The binder covers a mostly helical surface of a bacterial DUF3795 domain-containing protein, where aromatic and aliphatic side chains lie among charged and polar ones. The binder is a nanobody, and both chains are numbered sequentially, with no antibody scheme. Every structure and binding outcome here is computed, not measured.

Target: MGGERIVAYCGVVCNKCPAYIATQKNDDNMRRDIAKRWSEMYGSEIKPEYVNCDGCNTESERRIDFTNQCQIRLCGMAKDIPNCAFCDDYPCDKLDEIFKSNPTSKNTLDEIRNR

Starting nanobody: EVQLQASGGGLVQAGGSLRLSCAASGRIAMPYITAWFRQAPGKEREFVTAIMSFGDGTSYTDSVKGRFTISRDNAKNTVYLEMNSLKPEDTAVYYCATQLFLPELGPVRPENALYWGQGTQVTVSS

Predicted structure:
């Protein structure tokens, strides 16, 4: 059984993100495990209280801190669109890196745009 | 497309210092990680240090902790590596690279990098 797909501005599917899942469950054990794993993966001290995210395209204050610096999110918010699939300028160069790193993000936005 | 320019290598005596720079030709619209890797002759490329484009997150491989310091200047799109107390075993070609901050990509490693700088040689003589 799958729920509705939560799609970020850039096409990342939030439902698969560990931080989103831990936040929806309000599970502090998951947050600690994720913080440990992210600290090891990214070589940085990431504390459990950092592991809070309701998605970057919501009005929630619970978002990973870096979302405040994401120019894709800032642009999407300014245009008042649900994600970049709804942008008249799609695709733009802000999406170059995410599409290179995660081609699934492009496929997701293209799919939405072609509906 | 972003291009990375690594510079600042050279020949130095053991115990000496060097400062490496990794300058980017443009901005990445998403949060990212800049990492330094090094490769000694006949060895695989190994992780040295990384810094997140946001916050205070930095990491170091054990052999350089306390001797190397990574920093960033976002206004100049440049990451710096201050290398102190250098040892002959630090001799390598040093590469900077960027990787997006995405859990789906996995750890900071060469296979996950988007952009690579050309190497800069660091040689530490005894």
């Amino acid at each position: 059984m799958g729920g509705e797909r939560i799609v970020a501005y850039c096409g990342v599917v939030c439902n698969k993100c560990p931080a989103y899942i831990a936040t929806q469950k309000n599970d502090d054990n998951m947050r600690r495990d994720i913080a440990k794993r992210w600290s090891e993966m990214y070589g940085s001290e990431i504390k459990p209280e950092y592991v809070n995210c309701d998605g970057c395209n919501t009005e929630s204050e619970r978002r990973i801190d870096f979302t405040n610096q994401c120019q894709i999110r800032l642009c999407g918010m300014a245009k008042d669109i649900p994600n970049c699939a709804f942008c008249d300028d799609y695709p733009c160069d802000k999406l170059d890196e995410i599409f290179k790193s995660n081609p699934t993000s492009k496929n997701t936005l293209d799919e939405i745009r072609n509906r | 497309e972003v291009q990375l320019q690594a510079s600042g290598g050279g020949l130095v005596q053991a115990g000496g210092s060097l400062r490496l720079s990794c300058a980017a030709s443009g901005r990445i619209a998403m949060p990212y990680i800049t990492a330094w890797f090094r490769q000694a002759p006949g060895k695989e490329r190994e992780f040295v240090t990384a810094i997140m484009s946001f916050g205070d997150g930095t990491s170091y491989t054990d052999s350089v902790k306390g001797r190397f310091t990574i920093s960033r200047d976002n206004a100049k799109n440049t990451v710096y590596l201050e290398m102190n107390s250098l040892k002959p075993e630090d001799t390598a070609v040093y590469y900077c690279a960027t990787q997006l901050f995405l859990p789906e990509l996995g750890p900071v490693r060469p296979e996950n990098a988007l952009y690579w700088g050309q190497g800069t040689q660091v040689t530490v003589s005894s």

At the outset, the nanobody's CDR1 loop lies against target F66, C70 and I72, and CDR2 meets F66 and Q69. CDR3 spans the target from W38, M41 and Y42 to E97, I98, K100 and S101. All mutations are in the nanobody, and each candidate is built on the running best, initially this starting design.

## Candidate 1

What does I28A + F101L do? The modelled interface deteriorates. In CDR1, I28 rests against target E97, which alanine only grazes. In CDR3, leucine keeps the phenylalanine's contacts with target Y42 and F66. The salt bridge from binder E1 to target K100 also disappears. Reduced packing at 28 may matter, but either mutation could be responsible.

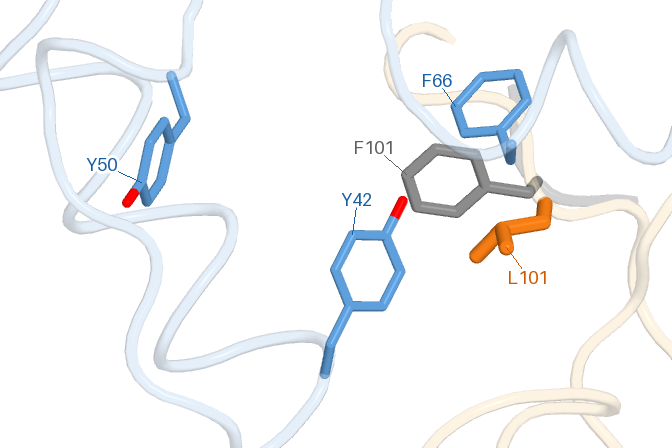
F101L near target Y42, Y50 and F66, with the old side chain gray, the new one orange and target residues blue, as in all close-ups. Only one of the repeated predictions is pictured each time, with dashes for its possible hydrogen bonds; a bond that most other predictions lack is treated as absent in the text.

## Candidate 2

How does M30G + V108L fare? It is far inferior by the score, with no reliable placement on the target. Glycine removes the CDR1 side chain that sits against target I72 and I98, plausibly leaving a hydrophobic gap. V108 in CDR3 only brushes target M41, and its replacement's share of the loss is unknown.

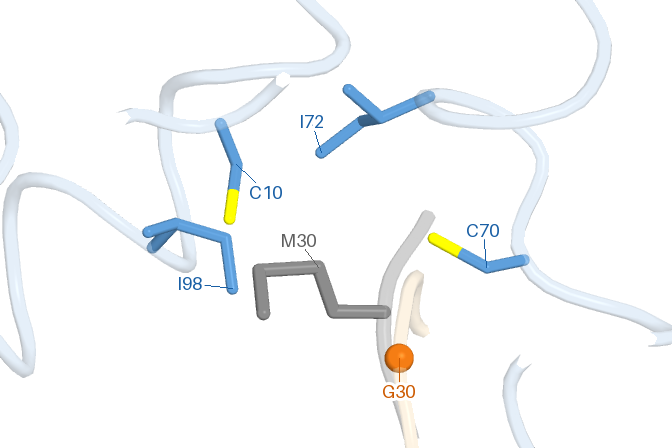
M30G with target C10, C70, I72 and I98.

## Candidate 3

What follows from M52L + L100N? The modelled interface deteriorates sharply, and no convincing complex emerges. M52 in CDR2 hardly reaches target S44, whereas L100 in CDR3 lies against target E97, I98 and S101. Putting a polar amide on that partly greasy surface is the likelier cause, though it is not tested alone.

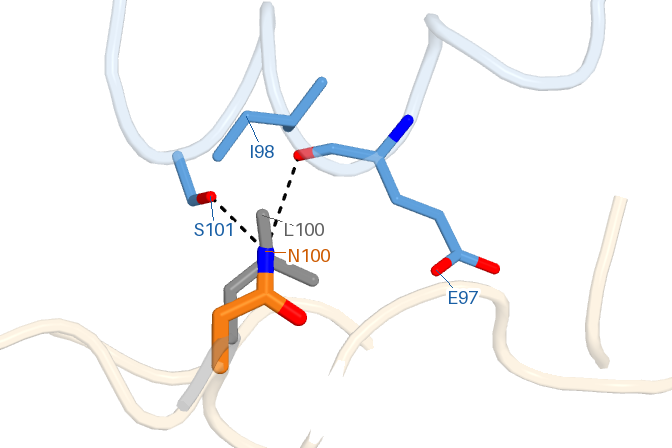
L100N with target E97, I98 and S101.

## Candidate 4

Does Q99R + Y115N, both in CDR3, make a difference? The score is essentially unchanged. Asparagine keeps the tyrosine's hydrogen bond to target E97 but loses its packing there. Q99 has no steady partner, and arginine just skims target Y42. Binder E1 loses its salt bridge, binder L100 leaves target S101, and binder R27 nears the like-charged target K94. The contacts do not explain why these costs go unpenalized. The starting design stays.

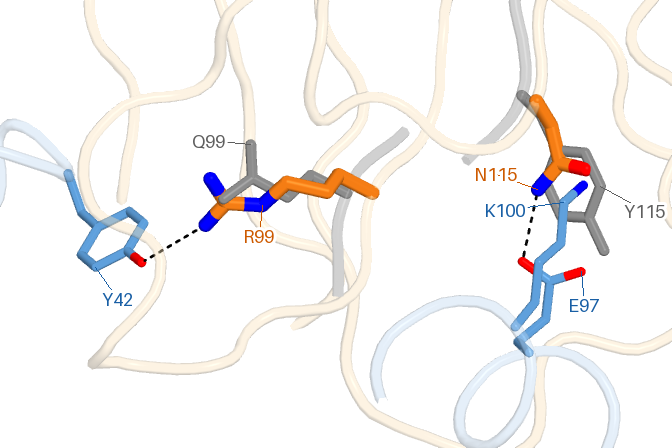
Y115N and Q99R with target Y42, E97 and K100.

## Candidate 5

What about M52Q + L100K? This pair is greatly inferior by the score and cannot be placed with confidence. Lysine might seem suited to target E97, but it also brings charge to the spot where leucine covers target I98, which may be costly. The glutamine at peripheral position 52 could contribute too.

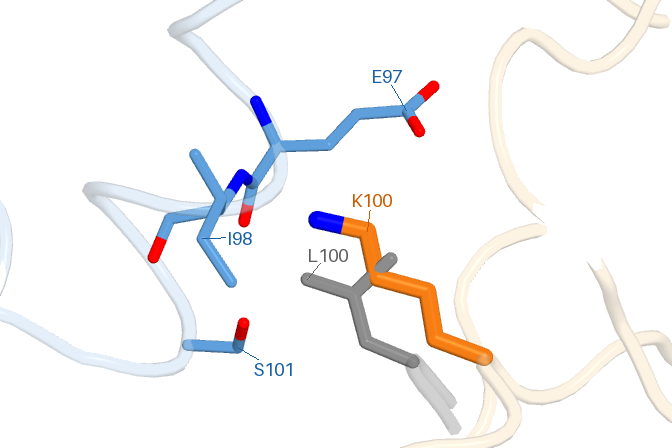
L100K with target E97, I98 and S101.

## Candidate 6

What happens with F101M alone? The modelled interface improves, and this becomes the running best. Phenylalanine contacts target Y42 and F66, while methionine here keeps only Y42. The contacts therefore do not explain the gain, though a flexible, unbranched chain may fit beside these rings more comfortably.

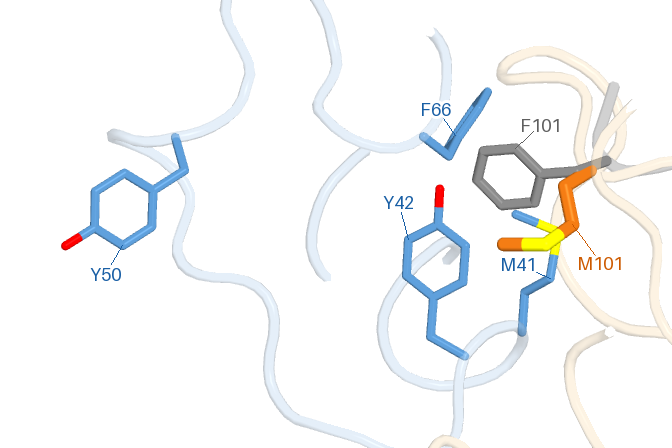
F101M with target M41, Y42, Y50 and F66.

## Candidate 7

How does M30W compare? It is much inferior by the score. Tryptophan retains target I98 but trades I72 for C10 and C70. Binder A29 picks up I72, and binder L114 loses target S101. The bulky indole probably forces an unfavorable adjustment in a site that methionine already fills.

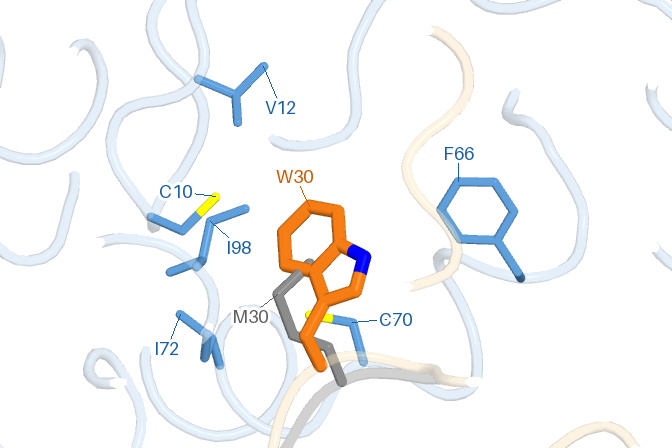
M30W with target C10, V12, F66, C70, I72 and I98.

## Candidate 8

Where does I28L + M101F lead? The modelled interface deteriorates. Leucine still meets target E97, and phenylalanine adds target I46 and F66 to Y42. However, binder E1 loses its salt bridge, P31 loses target Q69, and P103 loses target F66. The result agrees with candidate 6's preference for methionine, although I28L may share the blame.

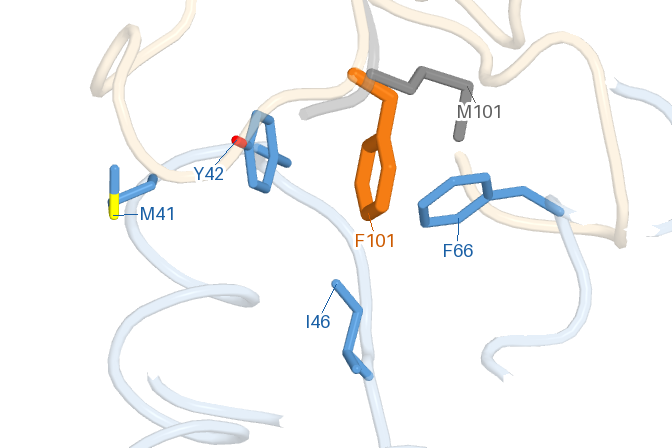
M101F with target M41, Y42, I46 and F66.

## Candidate 9

What is the effect of G57S + L100F? The score deteriorates steeply, leaving no trustworthy binding mode. G57 in CDR2 is only marginally in contact with target Y42. Phenylalanine preserves the hydrophobicity of L100, so shape may also matter against target E97, I98 and S101. Alternatively, CDR2 may need its glycine.

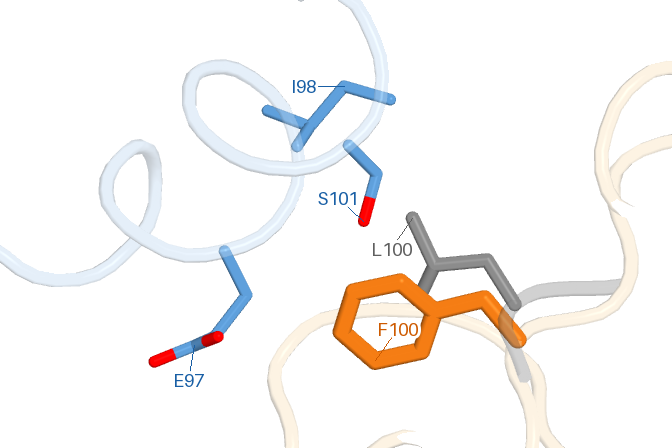
L100F with target E97, I98 and S101.

## Candidate 10

How does P107G + L114I, both in CDR3, perform? It is superior by the score and is carried forward. Proline lies against target R37 in the running best, whereas glycine merely grazes M41. Isoleucine keeps the leucine's partners, target E97, K100 and S101. Binder V108 now settles against M41, perhaps because the loop is freer, but neither mutation can take sole credit.

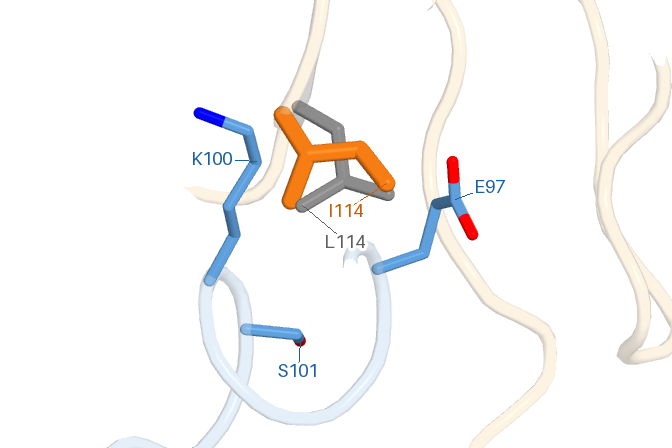
L114I with target E97, K100 and S101.

## Candidate 11

What does G107A change? The modelled interface holds level, and the running best keeps glycine. Both residues touch target M41 only lightly. A methyl group seems tolerated, suggesting that glycine's special flexibility is not essential here.

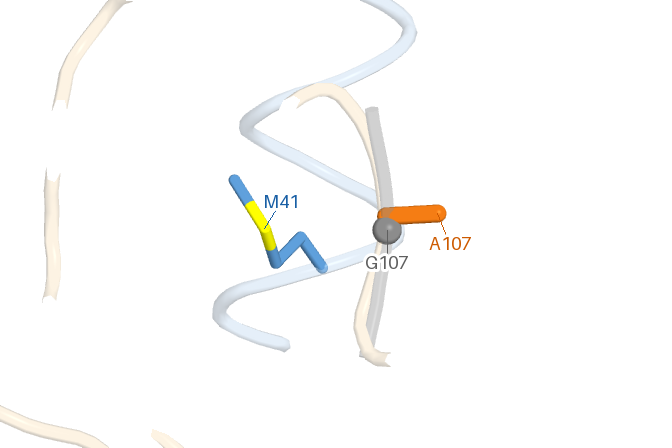
G107A with target M41.

## Candidate 12

What comes of P31V + V108W? The candidate is far inferior by the score, and its placement is uncertain. P31 in CDR1 nestles against target F66, Q69 and C70, and V108 against M41. Valine may undo the loop shape that proline imposes, or tryptophan may be too large at 108.

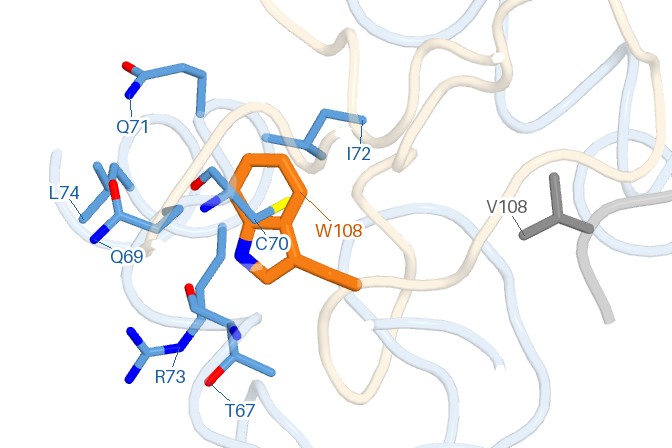
V108W, laid onto the earlier design's pose, with target T67, Q69, C70, Q71, I72, R73 and L74.

## Candidate 13

And I28N + L105G? The modelled interface deteriorates heavily. Asparagine reduces the packing against target E97 to a faint touch. In CDR3, L105 skims target M41 and S101, and glycine retains only M41. Binder V108 also loses M41. Both mutations remove hydrophobic bulk, and L105 may support the loop more than its light contacts suggest.

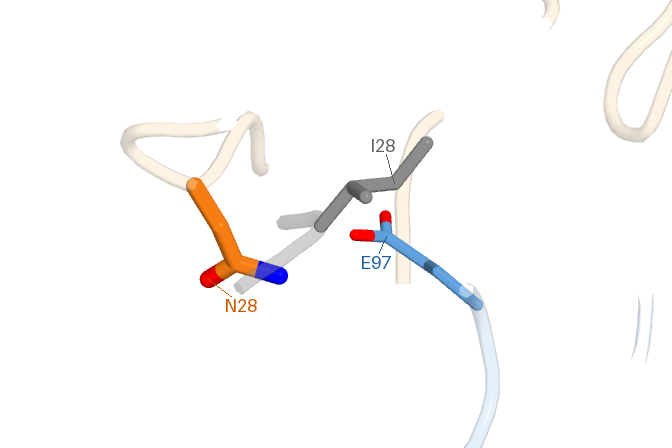
I28N with target E97.

## Candidate 14

What results from G106I + V108I in CDR3? The modelled interface improves, giving a new running best. G106 scarcely reaches target R37, but isoleucine lies against it, presumably along the arginine's hydrocarbon stem. I108 maintains the valine's contact with target M41 using a slightly larger side chain. Added nonpolar contact is a reasonable explanation for the pair's gain.

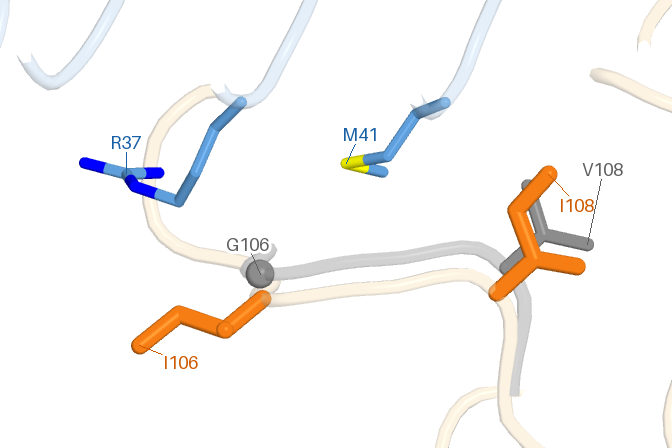
V108I and G106I with target R37 and M41.

## Candidate 15

How does P31H + F54I turn out? It is inferior by a wide margin in the score. Histidine exchanges proline's packing against target F66, Q69 and C70 for a hydrogen bond to Q69. In CDR2, isoleucine loses the phenylalanine's contact with F66 and only brushes Q69. Backbone hydrogen bonds from binder A29 to target Q71 and binder T58 to target Y42 vanish. New hydrogen bonds to target E97 and E40 apparently cannot compensate.

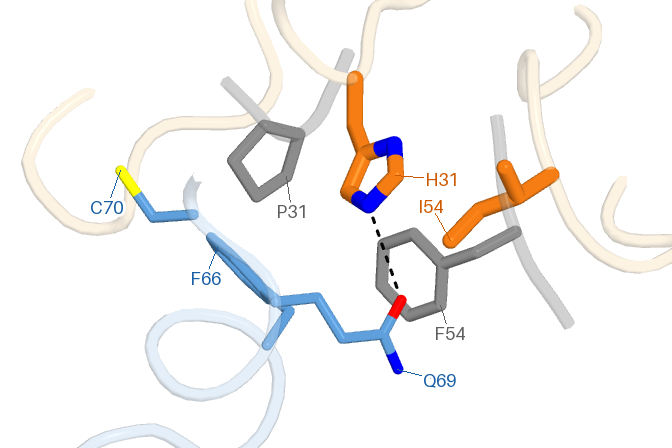
P31H and F54I with target F66, Q69 and C70.

## Candidate 16

What does P31H + L100S yield? The score deteriorates severely, with no dependable model of the complex. Polar residues replace both the proline against target F66, Q69 and C70 and the leucine against target E97, I98 and S101. Losing nonpolar cover at two sites is a plausible cause, but their effects cannot be separated.

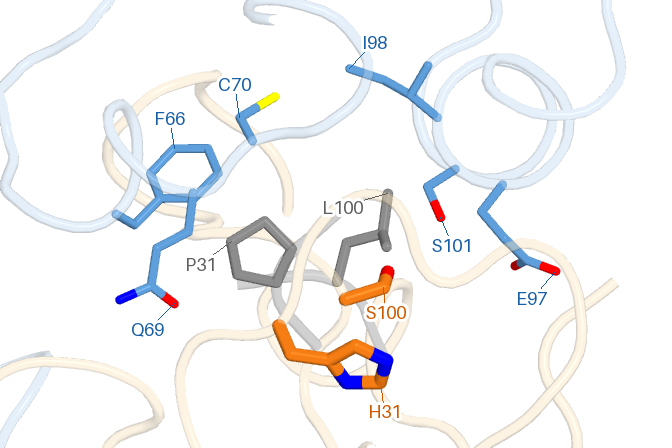
P31H and L100S with target F66, Q69, C70, E97, I98 and S101.

## What the target wants

The overall best is candidate 14, carrying F101M + G106I + P107G + V108I + L114I. It is far superior to the start by the score, and its interface is confidently predicted.

Final nanobody: EVQLQASGGGLVQAGGSLRLSCAASGRIAMPYITAWFRQAPGKEREFVTAIMSFGDGTSYTDSVKGRFTISRDNAKNTVYLEMNSLKPEDTAVYYCATQLMLPELIGIRPENAIYWGQGTQVTVSS

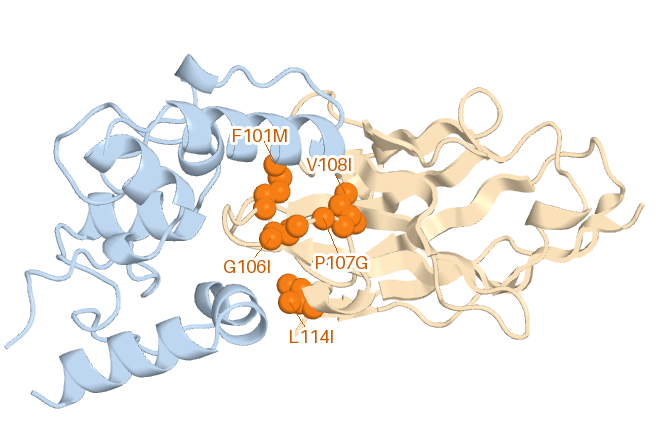
The whole final complex, with the target pale blue, the binder pale orange and side chains that differ from the start as orange spheres.

The predictions favor nonpolar side chains of well-matched size. Single mutations give the clearest evidence: methionine over tryptophan at binder 30, against target I72 and I98, and methionine over phenylalanine at binder 101, beside target Y42 and F66. Binder 107 accepts glycine or alanine.

Paired mutations suggest keeping binder L100 against target E97, I98 and S101, P31 and F54 against target F66 and Q69, and I28 against target E97. Isoleucine is favored in combination at binder 106, 108 and 114, facing target R37, M41 and the E97–S101 stretch respectively. The best model also holds backbone hydrogen bonds to target Q71 and Y42, a hydrogen bond to E97 and a salt bridge to K100.

The predictions discourage glycine or tryptophan at binder 30, replacing P31, and polar, charged or aromatic substitutes for L100, although only M30W is tested in isolation. They also caution against giving up close nonpolar packing for a new hydrogen bond.